# Antibody variants against an ArsR family regulator

The target was an ArsR family transcriptional regulator from Pseudomonadota, or possibly one domain of it. The site was a largely helical surface, with leucines and alanines flanked by acidic residues on one side and an arginine on the other.

Target sequence: MLDLVRRLARHLRDNPFAGDTKEGITQWWLGLTPASVDLVEQLLASLQAAGLIESVRGLDGLVHYRRTSPDASTNAQFDRLIANPANPQRDR

Starting antibody Fv: VH: EVQLVESGAEVKKPGSSVKVSCKASGYTFTTYHIHWVRQAPGQGLEWMGGIMPIIDAAYYAQKFQGRVTITADESTSTAYMELSSLRSEDTAVYYCARSASLRIAALDVWGQGTTVTVSS VL: QSALTQPASVSGSLGQSVTISCTGTSSDVRGIRSVSWYQQHPGKAPNLMIYETTRASGVSNRFSGSKSGNTASLTISGLQAEDEADYYCSSLGSNQIVVFGGGTKLTVL

Computed backbone of the complex, before any changes:
């Protein structure tokens, strides 16, 4: 099922200097098809809003996402996401 | 059932602050973002900011940066929005609403709204 | 000026169909994404109707959403009196998480 929050948080926890476009993250980090790019973009927006990742325009003219900081306090935040349920519980 | 219940109406003087609460029930509070949206009389919806409670990370619309503070208390499943330096233009209904991280811009459950009136 | 442009009002007769448009008009929302639609009756909180093309739980199949280029559309078929309300679109923005359109008042004739 969709455990994407935990999986992306794990990837960034394990690879604090990694960066890629939303298409690259979808395909190479998460092993998903291009049909999932819009869903992954919403997850990236969530993490960016929370201050865990940032977006920058690379020399290729494309937007790349990377971890805001590799320090211990940010590691703790990723650890909290990894421990949290991967998807929100369904409404009852 | 999933619910967001907000605190009662407030009447405030210009220059003061207001803090509105939003108590969540019926779901795991930390797995959703909480957003704050206001609506002035006769006007449209205006997004103010939100919070990801699991990591205590608040974020704000640029217009409100510096005047709004959004917090969450996991132990009571309650989010708060505090707006300072109130002006008459801040008279509005203030809504809280939630979204899932995978659909962050889709506000699927809303509070009933808190009317804040700022008058001299 | 709203970063998402909606018509101020639309009207339709009982049983007919109407379409409400939502177009990105600023750099923050040129390239609308994660579009949602909300219905708001007077004195009530907004109610999520559609996110992308998916109807929210309990929403009639008379409501449908579509997107072409930088314009999203909400189509309401088989208009009923209760459909008379304000309708807002929203998009994920580049700098903001949620950007709302200015709203459209639907009048059922």
């Amino acid at each position: 099922m969709l455990d994407l929050v935990r999986r992306l948080a794990r990837h960034l926890r394990d690879n604090p200097f990694a960066g890629d476009t939303k298409e690259g993250i979808t395909q190479w980090w998460l092993g998903l098809t291009p049909a999932s790019v819009d869903l992954v973009e919403q997850l990236l927006a969530s993490l960016q809003a929370a201050g865990l990742i940032e977006s920058v325009r690379g020399l290729d003219g494309l937007v790349h996402y990377r971890r805001t900081s590799p320090d211990a306090s940010t590691n703790a935040q990723f650890d909290r996401l990894i421990a949290n349920p991967a998807n929100p519980q369904r409404d009852r | 059932e999933v619910q967001l219940v907000e605190s009662g109406a407030e009447v405030k003087k210009p220059g003061s602050s207001v803090k509105v609460s939003c108590k969540a029930s019926g779901y795991t509070f930390t797995t959703y973002h909480i957003h704050w949206v206001r609506q002035a009389p006769g006007q449209g919806l205006e997004w103010m900011g939100g919070i990801m409670p699991i990591i205590d990370a608040a974020y704000y619309a640029q217009k409100f940066q510096g005047r709004v503070t959004i917090t969450a208390d996991e132990s009571t499943s309650t989010a708060y929005m505090e707006l300072s330096s109130l002006r008459s233009e801040d008279t509005a209904v203030y809504y809280c609403a939630r979204s899932a991280s995978l659909r962050i811009a889709a506000l699927d459950v809303w509070g009933q709204g808190t009317t804040v009136t700022v008058s001299s | 000026q709203s970063a998402l442009t909606q018509p101020a009002s639309v009207s339709g007769s009982l049983g007919q169909s109407v379409t409400i448009s939502c177009t990105g008009t600023s750099s923050d929302v040129r390239g609308i994404r994660s579009v949602s639609w909300y219905q708001q009756h007077p004195g009530k909180a907004p109610n999520l109707m559609i996110y992308e093309t998916t109807r929210a739980s309990g929403v009639s199949n008379r409501f449908s959403g579509s997107k072409s280029g930088n314009t999203a559309s909400l189509t309401i078929s088989g208009l009923q009196a209760e459909d008379e309300a304000d309708y807002y679109c929203s998009s994920l923005g580049s700098n903001q998480i949620v950007v709302f359109g200015g709203g459209t008042k639907l009048t059922v004739l």

All structures and binding effects described here were computed, not measured. HC and LC mark the antibody's heavy and light chains, each numbered sequentially; residues without a prefix belong to the target.

## 1. HC I54N + HC I55Y

In CDR-H2, HC I54 lay against R80 and N84, with a backbone hydrogen bond to R80, while HC I55 nestled among L52, Q77 and L81. As a variant of the starting design, this candidate was predicted to be a far weaker binder. It had no reliable pose. Added polarity or bulk may have disturbed this partly hydrophobic patch.

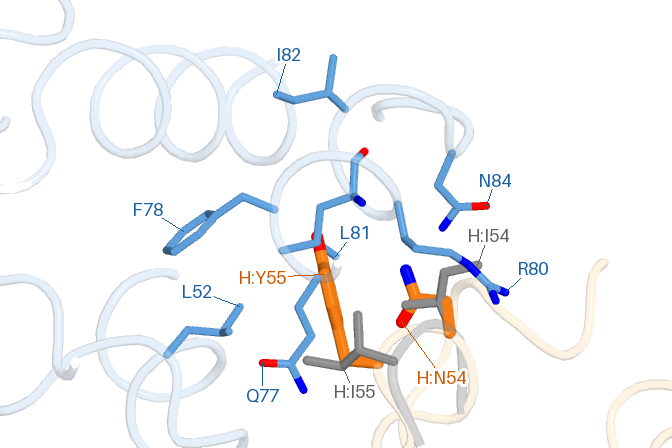
HC I54N + HC I55Y overlaid on the earlier pose, with old side chains gray, new ones orange, and target residues including L52, R80 and L81 blue. The close-ups each come from a single predicted structure, whose polar contacts are dashed; the text counts only contacts that most of the models share.

## 2. HC R103T + HC I104Q

In CDR-H3, HC R103 grazed Q42 and HC I104 rested on S46. Set against the running best, still the starting design, the variant showed far inferior predicted binding. Its placement was uncertain, and either the lost charge or the lost hydrophobic surface could have been responsible.

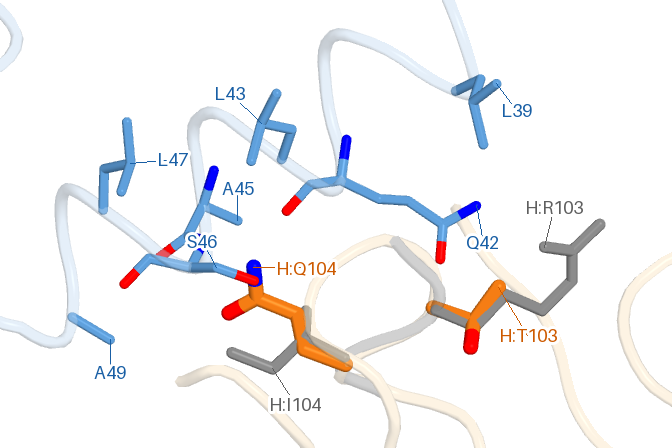
HC R103T + HC I104Q overlaid on the earlier pose, near Q42, A45 and S46.

## 3. HC L102P

HC L102 reached into a cluster formed by L4, L39 and L43. With proline there, the binder was a weaker predicted hit than the running best. No dependable pose emerged, but proline probably lacked leucine's reach and may have distorted the loop.

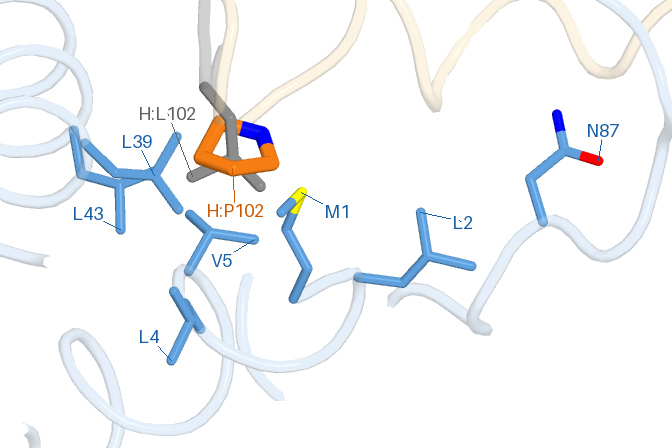
HC L102P with L4, L39 and L43.

## 4. HC Y59F + HC I104V

HC Y59, in CDR-H2, leaned on A49, and HC I104 on S46. This candidate was modelled as a much weaker binder than the running best and could not be placed confidently. Only a hydroxyl and a methyl group had gone, suggesting a demanding fit at one or both positions.

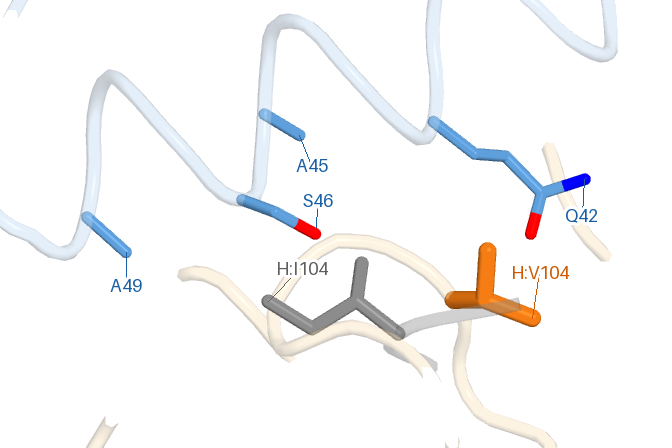
HC I104V overlaid on the earlier pose, near A45, S46 and A49.

## 5. HC S101P

HC S101, in CDR-H3, made a backbone hydrogen bond to S46. Compared with the running best, the variant's computed binding was inferior. Its pose was unresolved. Proline has no amide hydrogen and restricts the main chain, so it plausibly disrupted that bond.

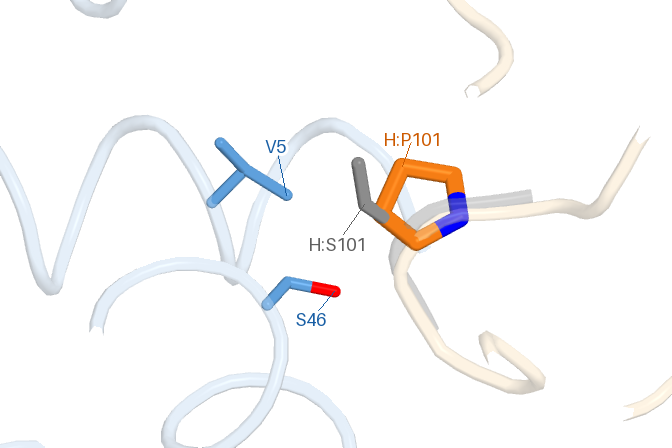
HC S101P with V5 and S46.

## 6. HC Y32F + HC I104N

HC Y32, in CDR-H1, had no persistent target contact, whereas HC I104 sat against S46. The pair gave a far weaker predicted hit than the running best, with no trustworthy pose. Glutamine, valine and asparagine had now each accompanied a large loss, suggesting that HC I104 mattered, although it was never mutated alone.

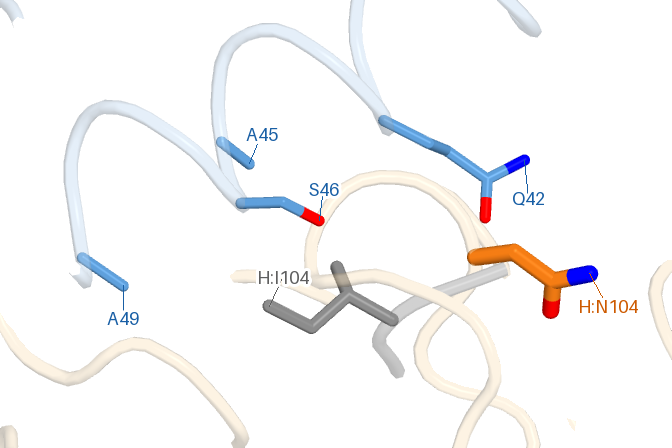
HC I104N overlaid on the earlier pose, near Q42, A45 and S46.

## 7. HC T31V + HC S101D

HC T31, in CDR-H1, brushed N84 and P85, and HC S101 had its backbone bond to S46. The candidate was predicted to bind about as effectively as the running best, so the starting design stayed. HC V31 met N87, HC D101 formed a salt bridge with R90, and HC H33 gained a hydrogen bond to S46. These gains may simply have offset the lost backbone bond.

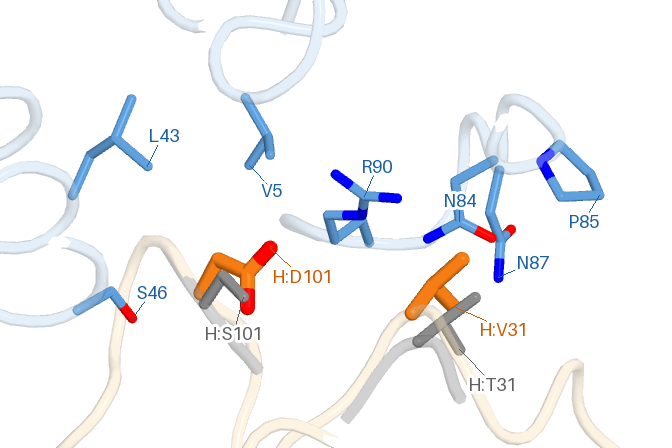
HC T31V + HC S101D with S46, N87 and R90.

## 8. LC S34Y

LC S34, in CDR-L1, touched Q42 and hydrogen-bonded to it. Set against the running best, the tyrosine variant had superior predicted binding and took its place. The ring lay across D38, E41 and Q42, with hydrogen bonds to both acids, although HC I54 lost its packing against R80. The larger side chain probably helped by covering helical surface beyond serine's reach.

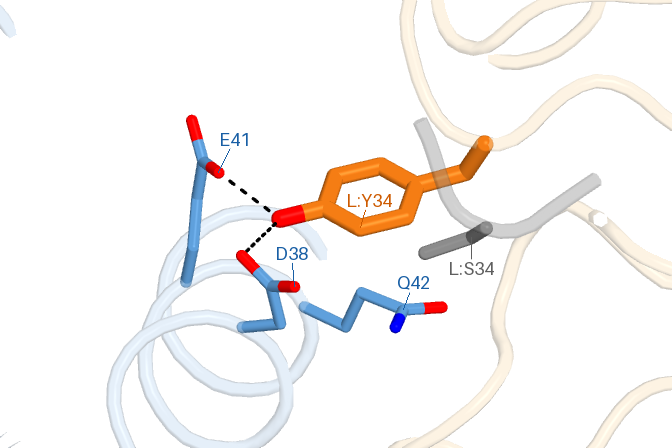
LC S34Y with D38, E41 and Q42.

## 9. LC R33K + LC Y34E

LC R33 formed a salt bridge with E41, beside LC Y34 on D38, E41 and Q42. The doubly mutated binder was a far weaker computed hit than the running best. No pose was convincing. Glutamate likely faced repulsion from the two acids while giving up the ring's packing, though lysine may also have substituted poorly for arginine.

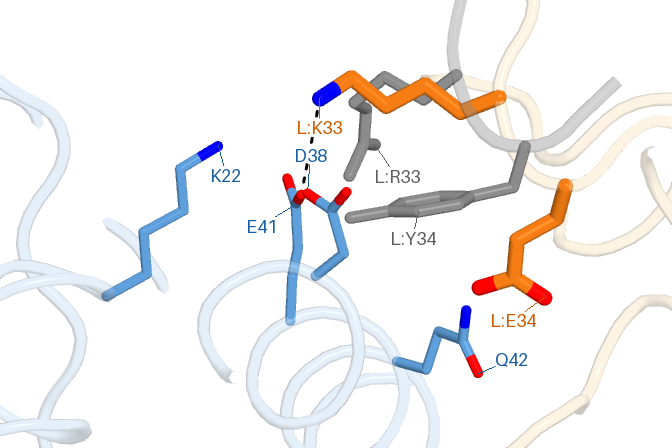
LC R33K + LC Y34E with K22, D38, E41 and Q42.

## 10. HC S101G + LC Y34V

HC S101 held S46 through a backbone bond, and LC Y34 spanned D38, E41 and Q42. This candidate was predicted to be a weaker binder than the running best. The pose shifted: HC G101 only skimmed the helix, and LC V34 packed against Q42 alone. HC L102 gained contact with L4, but HC I55 lost a backbone bond to Q77, and LC E52 approached the like-charged D38. Reduced coverage, a looser loop or both could explain the loss.

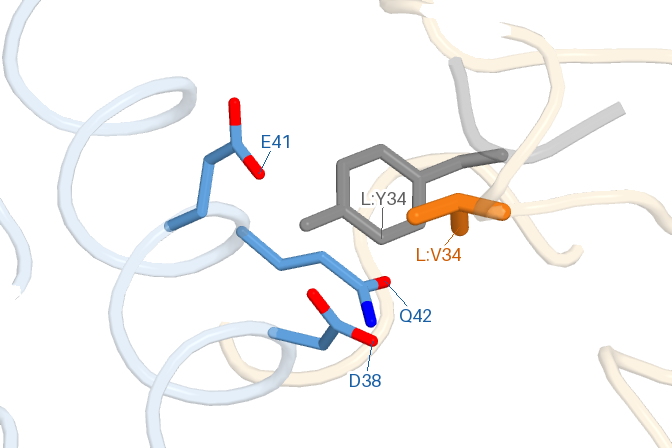
LC Y34V with D38, E41 and Q42.

## 11. HC I55E

HC I55 sat among L52, Q77 and L81, with a backbone bond to Q77. Against the running best, the variant's modelled binding was far inferior. Its contacts could not be assigned reliably, but burying a carboxylate between leucines would probably be costly.

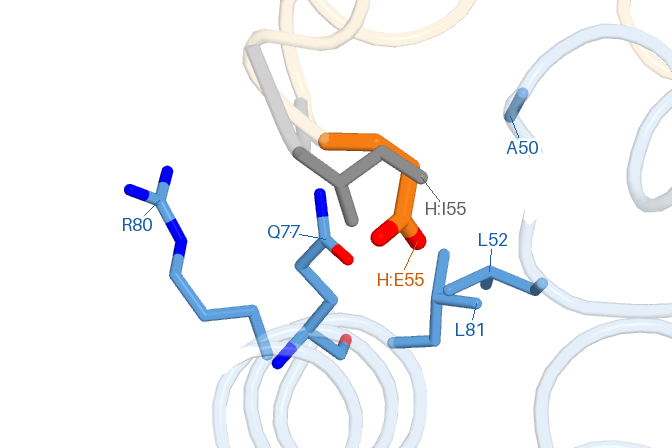
HC I55E overlaid on the earlier pose, near L52, Q77 and L81.

## 12. LC I97P

LC I97, in CDR-L3, rested against A49. With proline, the binder was a far stronger predicted hit and became the running best. LC P97 still met A49, while HC H33 gained a hydrogen bond to S46 and LC Y34 one to the D38 backbone. The local contact did not explain so large a gain; proline may have stiffened the loop and helped seat both chains.

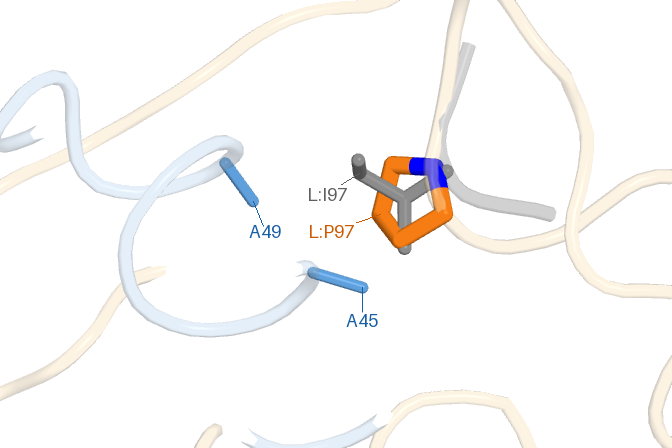
LC I97P with A45 and A49.

## 13. HC T28R + HC Y59F

HC T28, in CDR-H1, lightly touched N87 and P88, and HC Y59 lay on A49. The candidate was computed to be a much weaker binder than the running best. In a shifted pose, HC R28 found no lasting partner, HC F59 met F17, and LC Y34 lost its bond to the D38 backbone. Both candidates containing HC Y59F had fared badly, hinting at a role for the hydroxyl without isolating it.

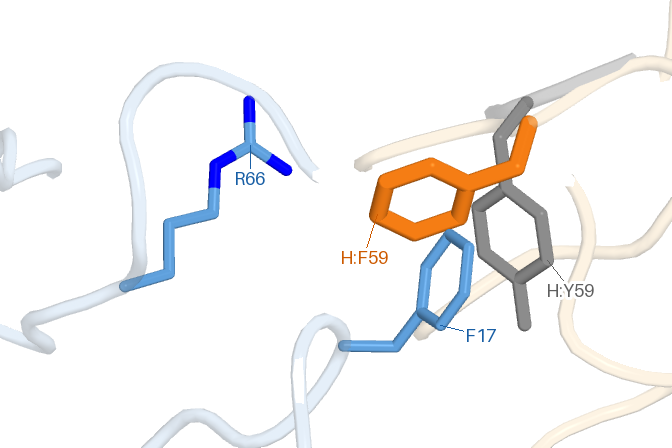
HC Y59F near F17 and R66, with the earlier binder overlaid on the new pose.

## 14. HC T31D + HC S101I

HC T31 now grazed P85 and N87, and HC S101 retained its backbone bond to S46. Compared with the running best, predicted binding was superior, and both mutations were carried forward. HC D31 only brushed L2 and N84, while HC I101 kept the backbone bond. These contacts left the gain unexplained. A branched side chain may have steadied CDR-H3, but neither mutation could be credited alone.

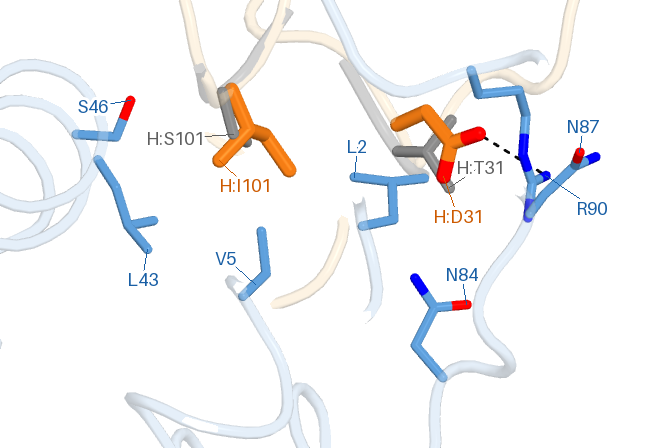
HC T31D + HC S101I with L2, L43, S46 and N84.

## 15. HC I55V

HC I55 still contacted L52, Q77 and L81. The valine binder was a comparable predicted hit to the running best and was not adopted. Valine kept those contacts and the backbone bond to Q77, although LC P97 lost its contact with A49. The patch apparently tolerated a smaller aliphatic residue.

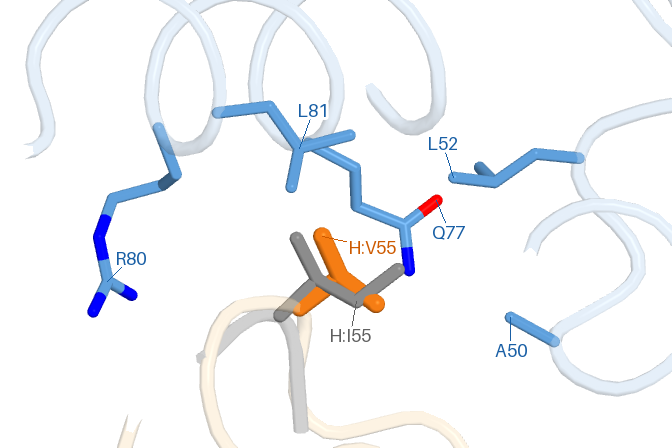
HC I55V with L52, Q77 and L81.

## 16. LC Y34F

LC Y34 covered D38, E41 and Q42 and hydrogen-bonded to both acids. The phenylalanine variant was predicted to be about equally effective, leaving the running best unchanged. It lost the hydrogen bonds but kept the packing, and LC Y51 gained packing against Q42. The ring therefore seemed to matter more than its hydroxyl.

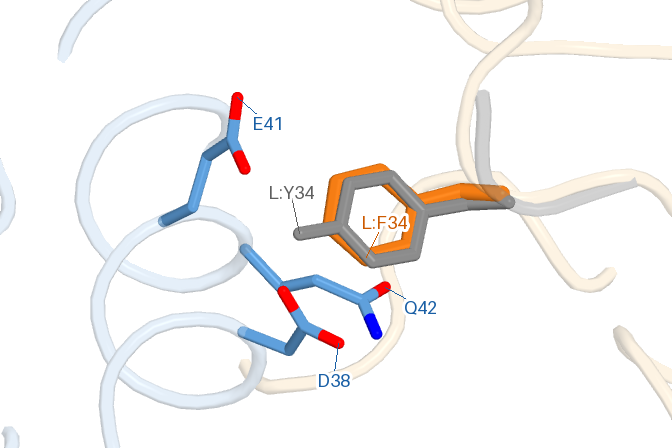
LC Y34F with D38, E41 and Q42.

## The overall best and what the target wants

The overall best was candidate 14, carrying HC T31D + HC S101I + LC S34Y + LC I97P. It was predicted to bind far better than the starting design, with a confidently modelled interface.

Final sequence: VH: EVQLVESGAEVKKPGSSVKVSCKASGYTFTDYHIHWVRQAPGQGLEWMGGIMPIIDAAYYAQKFQGRVTITADESTSTAYMELSSLRSEDTAVYYCARSAILRIAALDVWGQGTTVTVSS VL: QSALTQPASVSGSLGQSVTISCTGTSSDVRGIRYVSWYQQHPGKAPNLMIYETTRASGVSNRFSGSKSGNTASLTISGLQAEDEADYYCSSLGSNQPVVFGGGTKLTVL

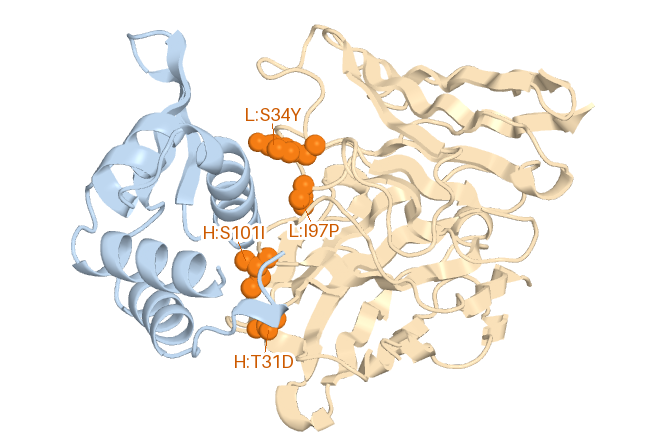
The whole final complex, with the target pale blue, the binder pale orange and side chains that differ from the start as orange spheres.

On the leucine-rich patches, the predictions favored aliphatic side chains: isoleucine or valine at HC 55 against L52 and L81, and leucine at HC 102 against L39 and L43. Around A45, S46 and A49, they favored proline at LC 97 and a backbone hydrogen bond from HC 101, where isoleucine did best in company with HC D31. Keeping HC I104 and HC Y59 also looked preferable, on the evidence of paired mutations only.

At the acidic edge, they favored an aromatic ring at LC 34. In the best model, LC R30 and LC R33 paired with E41, and HC E74 with R80 across the site, though none of these salt bridges was tested alone. The predictions argued against glutamate at HC 55 and probably at LC 34, and against proline at HC 101 or HC 102.